# Reading a nanobody interface on a type VI secretion protein

One arginine stands out on this target, a type VI secretion protein from Alcaligenaceae. It sits on a helix, surrounded by the starting nanobody's aromatic, aliphatic and acidic side chains.

Target, possibly a single domain: MKQPVRISFVFLFAALAACTSAPSPQAADALQQVRDEYAASQFGAVARTVATSDALATAPTPMRVEALKLQAFSYCVIGYRQLCEDSFARILQLQPSFELAPNETGHPQWGPAFRSAKAAQVH

Starting nanobody: DVQLVESGGGVVQPGGSLRLSCVASGYPINRFVLGWYRQAPGKEREKVAHIFFGDDTDYADSAKGRFTISRDESKNTVYLQMNSLRPEDTAAYYCRAAELTARIGYWGQGTLVTVSS

Computed backbone of the complex, before any changes:
């Protein structure tokens, strides 16, 4: 008669898996470590963690961009202007439309570095 | 292309010392986070130490107080001084150079360290 229902909620597991761009646990942990290091003003550690994390290097673009932004900020704050610009250039390769947030653009160190990286992008 | 060549591995008794060297070619080492990793038989590769420019260093808990990472930019070389060696330090040791802007890095071929009596 009516056996309609046996539907496919086993496919909720497929829906979990269908977030195929979902970050690995290792990438999520690495990004959280970067955030914690940045909040603690451990700028050398931020830069090192971002550079050496294979999980972040292959993470979804939003996570890579956040990690690289915190790395750029850290490089600029500790006086490595060229590395700061290089980190922004890497962001712009991943996401050409990237902009600093309004409360970030005016910073005396990374504001100018971002504008330099953006100007080099158009060539 | 960047190439990394390790040397200085060998057989040593417990409590002994070794100094590993890694010579880089193809790019100046001051453009990398440099590190040493190791892999014992049947185990996952693990970090031993990193060095960043400005002599910012980071050590695994198992290495702290016994191992020292250092570099000589004029020789394009990174070192691992290993003191007070223990049998559990037996592993293949790998040099790594990670680009400062978050790319997958470069690996050496490895050098074997055996600590046994």
């Amino acid at each position: 008669m009516k056996q309609p229902v046996r539907i496919s909620f086993v496919f909720l597991f497929a829906a979990l898996a269908a977030c195929t761009s979902a970050p690995s646990p290792q990438a999520a942990d690495a990004l959280q470590q970067v955030r914690d290091e940045y909040a603690a003003s451990q700028f050398g550690a931020v830069a090192r963690t971002v550079a050496t994390s294979d999980a972040l290097a292959t993470a979804p673009t939003p996570m890579r961009v956040e990690a690289l932004k915190l790395q750029a900020f850290s490089y600029c704050v500790i006086g490595y202007r060229q590395l700061c610009e290089d980190s922004f250039a890497r962001i712009l390769q991943l996401q050409p439309s990237f902009e600093l947030a309004p409360n970030e653009t005016g910073h005396p160190q990374w504001g100018p570095a971002f504008r330099s990286a953006k100007a080099a992008q158009v060539h | 292309d960047v190439q990394l060549v390790e040397s200085g591995g060998g057989v040593v008794q417990p409590g002994g010392s070794l100094r590993l060297s890694c010579v880089a070619s193809g790019y100046p080492i001051n453009r990398f986070v440099l590190g040493w990793y190791r892999q014992a038989p049947g185990k996952e590769r693990e970090k031993v130490a990193h060095i960043f420019f400005g002599d910012d260093t980071d050590y695994a808990d198992s290495a702290k107080g016994r191992f020292t990472i250092s570099r000589d930019e004029s020789k394009n070389t990174v070192y691992l001084q290993m003191n007070s060696l223990r049998p559990e330090d037996t592993a293949a040791y790998y040099c790594r150079a990670a680009e400062l802007t978050a790319r997958i890095g470069y690996w050496g071929q490895g050098t074997l360290v055996t600590v046994s009596s």

All structures and outcomes here are computed, so "affinity" always means a prediction, never a measurement. Numbering runs sequentially along each chain rather than following an antibody scheme. That target arginine is Arg48. Every mutation is in the nanobody, and each mutant is compared with the baseline, the best design up to that point.

## Beside the target's Arg48

Val33→Asn/Thr57→Val alters a CDR1 valine lying against the target's Arg48 and Thr52, and a CDR2 threonine that grazes Arg48. Predicted affinity decreases, and the mutant cannot be placed reliably on the target. A polar amide may suit the valine's packed position poorly, though either mutation could be responsible.

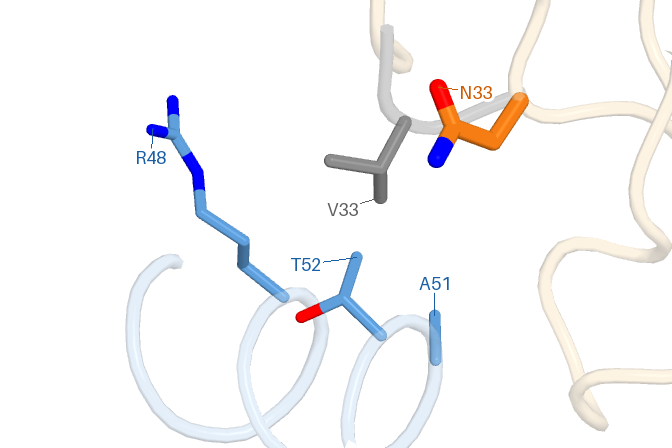
Val33→Asn near the target's Arg48, Ala51 and Thr52, with the old side chain gray, the new one orange and target residues blue. Each close-up shows one of several predicted models, with close polar atoms joined by dashes; the description keeps to bonds found in a majority of the models.

## Along CDR3

Glu99→Ser shortens a side chain that only brushes the target's Ala51 and Arg90. The result is a decrease in predicted affinity. Again there is no trustworthy bound structure, and such marginal starting contacts do not explain the loss.

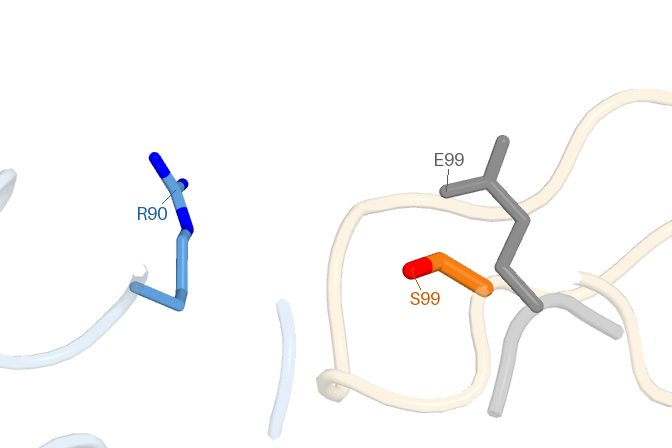
Glu99→Ser with the target's Arg90.

Asn30→Ser/Arg103→Phe combines a CDR1 position that has no stable contact with a CDR3 arginine pressed against the target's like-charged Arg90. Predicted affinity increases greatly, and this becomes the baseline. Ser30 stays unengaged, while Phe103 settles among the target's Val50, Leu56, Ala57, Arg64 and Leu68. The binder's Thr101 gains target Leu83, although its Asp58 and Ala102 lose packing on Arg48 and Val50, respectively. Relieving repulsion and filling a largely hydrophobic pocket is a plausible explanation, but neither mutation is tested alone.

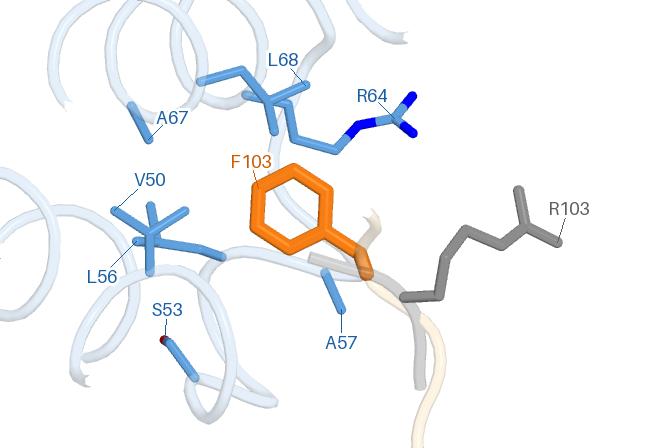
Arg103→Phe among the target's Val50, Ser53, Leu56, Ala57, Arg64, Ala67 and Leu68.

Gly105→Ser replaces a CDR3 glycine with no lasting hold on the target. Predicted affinity increases, so the serine is carried forward. It makes no stable contact either. Serine might restrict the loop's flexibility, but the contacts offer no explanation.

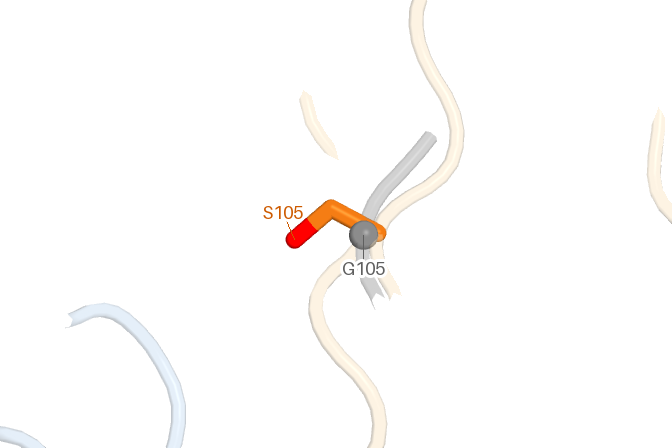
Gly105→Ser, with no target residue close enough to draw.

## The CDR2 edge and the CDR3 pocket

Asp58→Asn removes a CDR2 charge that now only skims the target's Arg48. Predicted affinity is essentially unchanged, and the baseline keeps aspartate. Asn58 rests against Arg48, suggesting that a neutral side chain serves about as well here.

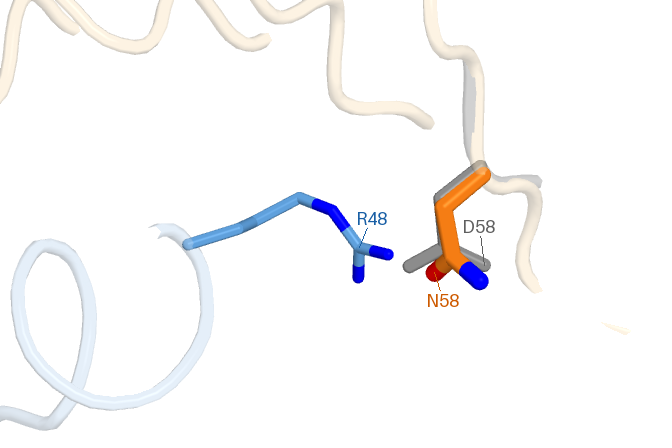
Asp58→Asn beside the target's Arg48.

Phe103→Leu swaps out the ring lodged among the target's Val50, Leu56, Ala57, Arg64 and Leu68. Predicted affinity holds steady, and phenylalanine stays. Leucine reaches the same residues, so the pocket seems to need hydrophobic bulk more than an aromatic ring.

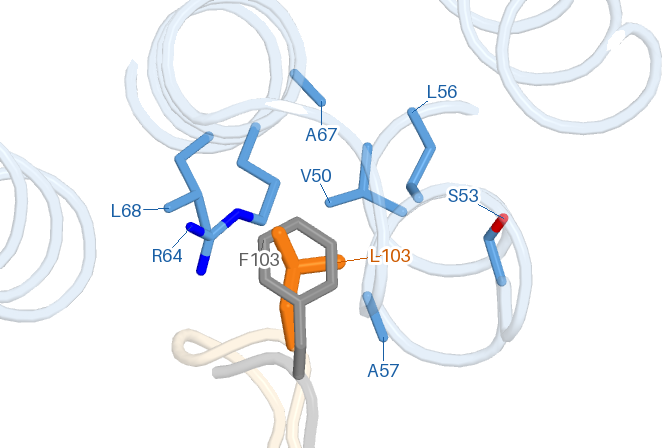
Phe103→Leu among the target's Val50, Ser53, Leu56, Ala57, Arg64, Ala67 and Leu68.

Glu99→Met changes a residue whose only contact in this baseline is a light touch on the target's Ala51. There is no appreciable change in predicted affinity, and the mutation is not kept. Methionine is just as peripheral, apparently finding no surface to bury itself against.

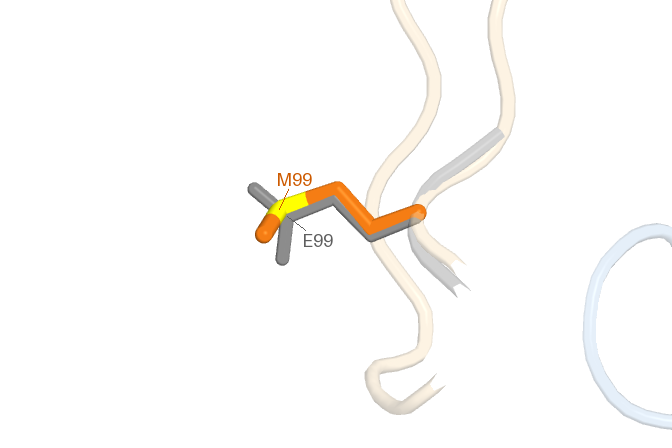
Glu99→Met, with no target residue within drawing range.

## Salt bridges to the target's Arg48 and Asp54

Asp56→Glu/Arg96→Lys makes two conservative swaps. In CDR2, Asp56 pairs with the target's Arg48. In CDR3, Arg96 pairs with the target's Asp54, lies against Thr52 and hydrogen-bonds to its backbone. Predicted affinity decreases. Both salt bridges and the hydrogen bond survive, but Lys96 no longer packs on Thr52. Arginine's flat guanidinium may fit better, or the longer Glu56 may be at fault.

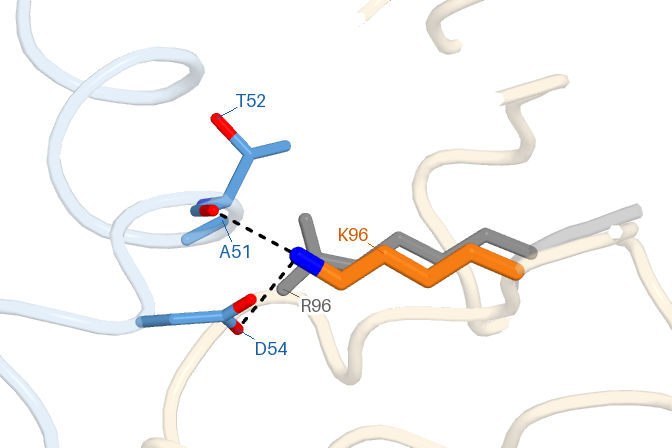
Arg96→Lys near the target's Ala51, Thr52 and Asp54.

Arg96→His alone changes that same partner of the target's Thr52 and Asp54. This mutant's predicted affinity decreases. His96 has no persistent target contact, and new packing between the binder's Ala98 and target Ala51 does not make up for it. Histidine is probably too short, and too seldom charged, to stand in for arginine.

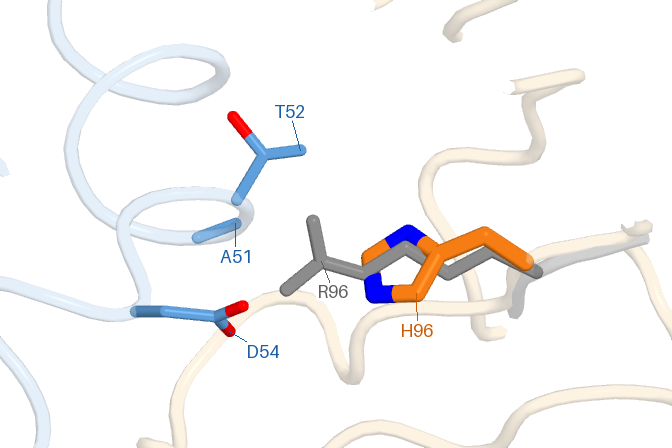
Arg96→His near the target's Ala51, Thr52 and Asp54.

## Packing along the Arg48 helix

Phe52→Ile replaces a CDR2 ring resting on the target's Gly44 and Ala47. An increase in predicted affinity makes this the new baseline. Ile52 leans on the target's Arg48, the binder's Asp58 regains its packing there, and its Ala98 picks up target Ala51. The smaller side chain may let the nanobody sit more snugly along the helix.

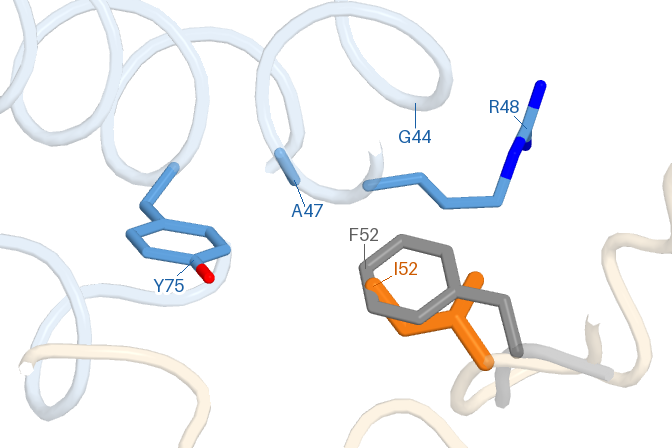
Phe52→Ile with the target's Gly44, Ala47, Arg48 and Tyr75.

Val33→Ile adds one carbon to a residue fitted against the target's Arg48, Ala51 and Thr52. Here predicted affinity decreases. Isoleucine keeps those partners, but the binder's Ala98 loses target Ala51. The space seems sized for valine, with extra bulk perhaps nudging CDR3 away.

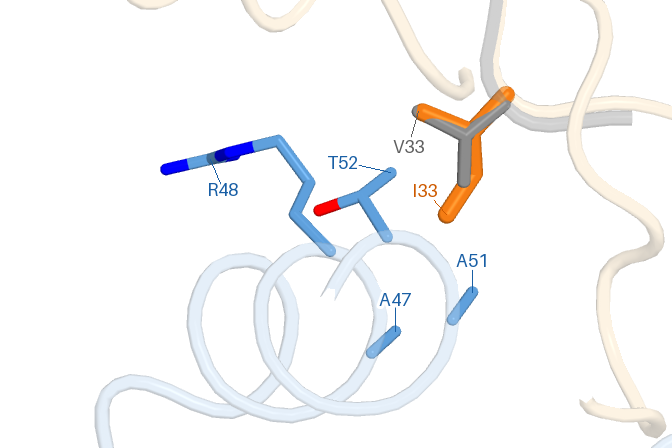
Val33→Ile against the target's Ala47, Arg48, Ala51 and Thr52.

## Around the target's Tyr75, Asp86 and Arg90

Glu99→Ser/Ala102→Glu changes the residue grazing the target's Ala51 and an alanine lying on its Arg90. Predicted affinity increases, and both mutations join the baseline. Ser99 remains marginal, Glu102 packs on Arg90, and the binder's Leu100 gains packing on target Tyr75. An acid near Arg90 may help, although no salt bridge appears. Ser99 alone was unfavorable in the starting design, but that different background cannot settle which mutation helps here.

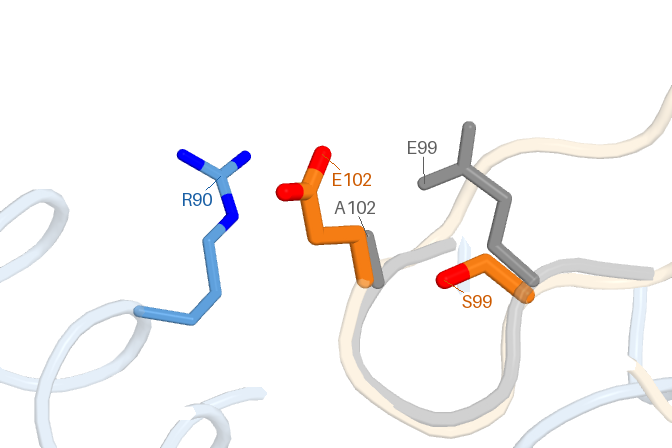
Ala102→Glu and Glu99→Ser with the target's Arg90.

Asp56→His/Leu100→Lys replaces the acid paired with the target's Arg48, along with a CDR3 leucine that packs on target Tyr75 and Leu83 and hydrogen-bonds through its backbone to Gln71 and Tyr75. Predicted affinity decreases for the pair. His56 trades the salt bridge for contact with target Gly44. Lys100 keeps the backbone bonds and Leu83 but loses the Tyr75 packing. The binder's Ala98 and Thr101 lose target Ala51 and Leu83, respectively. Together these losses probably outweigh a new salt bridge from its Glu102 to target Arg90.

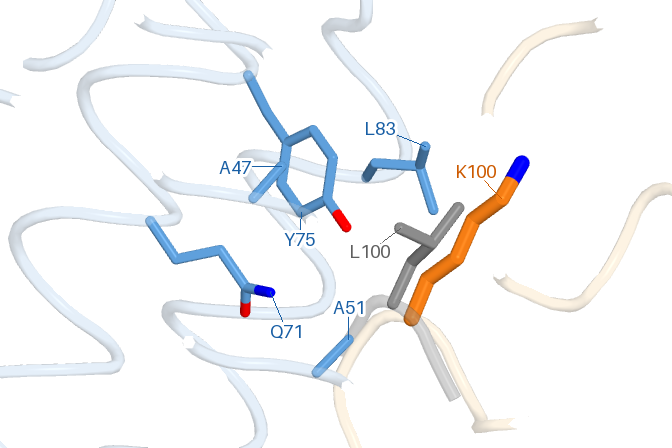
Leu100→Lys with the target's Ala47, Ala51, Gln71, Tyr75 and Leu83.

Arg31→Lys/Arg96→His changes the CDR1 partner of the target's Asp86 and the CDR3 partner of its Thr52 and Asp54. Predicted affinity decreases sharply. Lys31 preserves its salt bridge, whereas His96 again disengages. Since His96 was unfavorable alone, it likely contributes, but lysine may add a cost of its own.

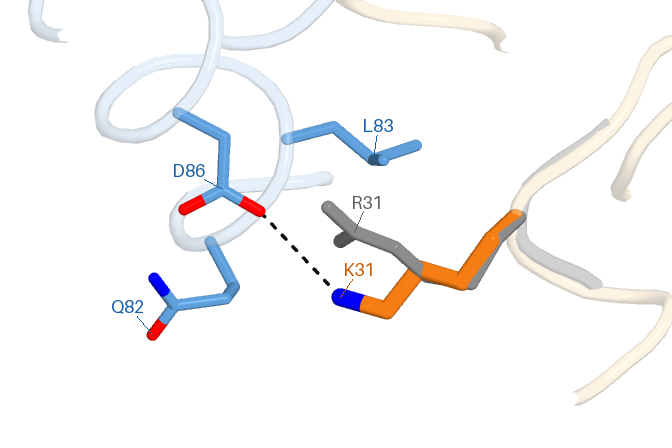
Arg31→Lys near the target's Gln82, Leu83 and Asp86.

Thr101→Glu/Phe103→Glu puts acids in place of a threonine on the target's Leu83 and Asp86 and the phenylalanine in its Val50/Leu56/Leu68 pocket. A large decrease in predicted affinity follows. Glu101 sits near the like-charged Asp86. Glu103 forms salt bridges to target Arg64 and Arg90 but gives up the pocket packing, and the binder's Glu102 slips off Arg90. The new ion pairs apparently cannot repay the repulsion and lost burial.

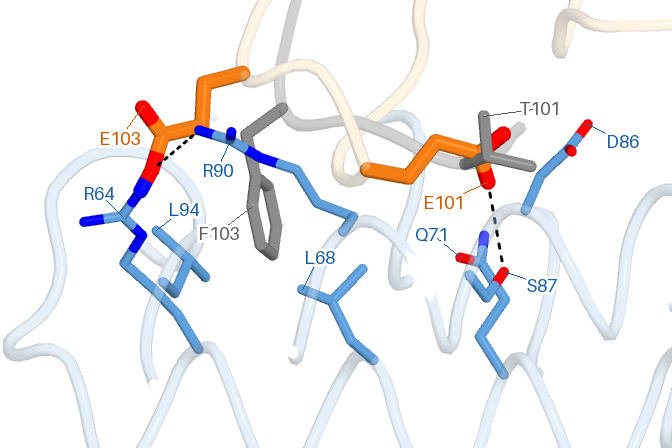
Thr101→Glu and Phe103→Glu with the target's Arg64, Leu68, Gln71, Asp86, Ser87, Arg90 and Leu94.

Arg31→Trp/Leu100→Ile alters the partner of the target's Asp86 and the leucine on its Tyr75 and Leu83. Predicted affinity decreases steeply. Trp31 finds no stable contact. Ile100 retains the backbone bonds and Leu83 but stops packing on Tyr75, and the binder's Thr101 loses Leu83. Both the missing charge and isoleucine's branching near the backbone could matter.

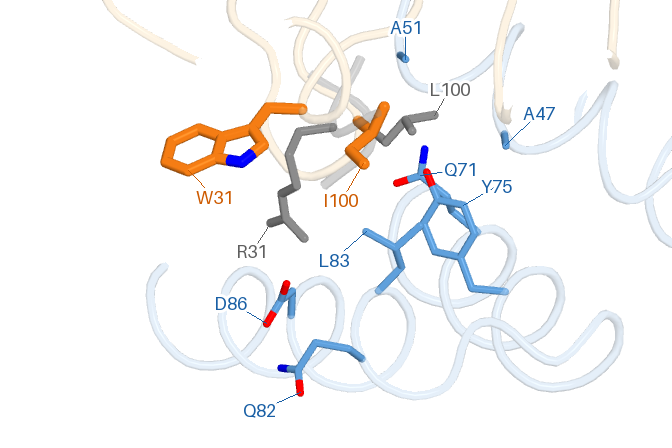
Leu100→Ile and Arg31→Trp with the target's Ala47, Ala51, Gln71, Tyr75, Gln82, Leu83 and Asp86.

Ser99→Arg enlarges the residue that just reaches the target's Ala51. Predicted affinity decreases. Arg99 gains nothing, while the binder's Arg31 loses its salt bridge to target Asp86, and its Ala98 and Leu100 lose packing on target Thr52 and Tyr75, respectively. Methionine was tolerated earlier, so positive charge disturbing the loops is a likelier cause than length alone.

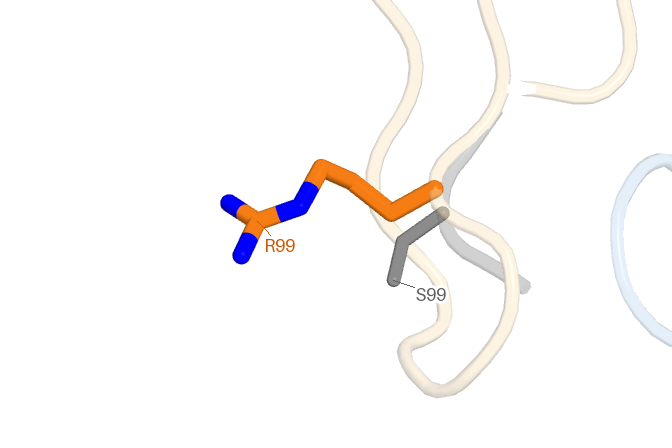
Ser99→Arg, with no target residue near enough to show.

## The assembled interface

The best design carries Asn30→Ser/Phe52→Ile/Glu99→Ser/Ala102→Glu/Arg103→Phe/Gly105→Ser. Its predicted affinity is far above that of the starting nanobody, and its interface is modelled with confidence.

Its sequence: DVQLVESGGGVVQPGGSLRLSCVASGYPISRFVLGWYRQAPGKEREKVAHIIFGDDTDYADSAKGRFTISRDESKNTVYLQMNSLRPEDTAAYYCRAASLTEFISYWGQGTLVTVSS

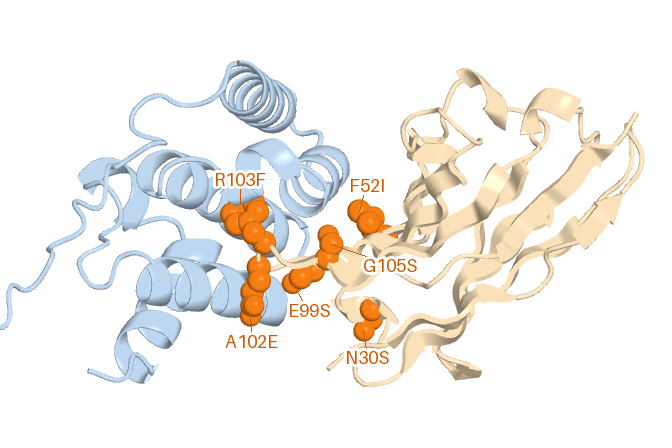
The whole complex, with the target pale blue, the binder pale orange and side chains that differ from the start as orange spheres.

The predictions favor a hydrophobic residue at binder position 103, phenylalanine or leucine, in the pocket formed by the target's Val50, Leu56, Ala57, Arg64 and Leu68. Along the target's Arg48 helix, they prefer compact aliphatic side chains, with valine at binder position 33 and isoleucine at 52. The binder's Phe53, never varied, covers target Tyr75, Ile78, Tyr80 and Leu83, with its Leu100 and Thr101 also packing on Leu83.

Among the binder's charges, Arg96 has the clearest support, gripping the target's Asp54 and Thr52. The binder's Arg31 and Asp56, paired with target Asp86 and Arg48, also look worth keeping, as does its Glu102 beside Arg90, though these were only changed alongside other mutations. Ser105 is favored without a visible contact.

The predictions argue against extra bulk at binder position 33, histidine at 96 and arginine at 99. Less directly, they warn against charged residues at 100, 101 and 103, even when new salt bridges appear.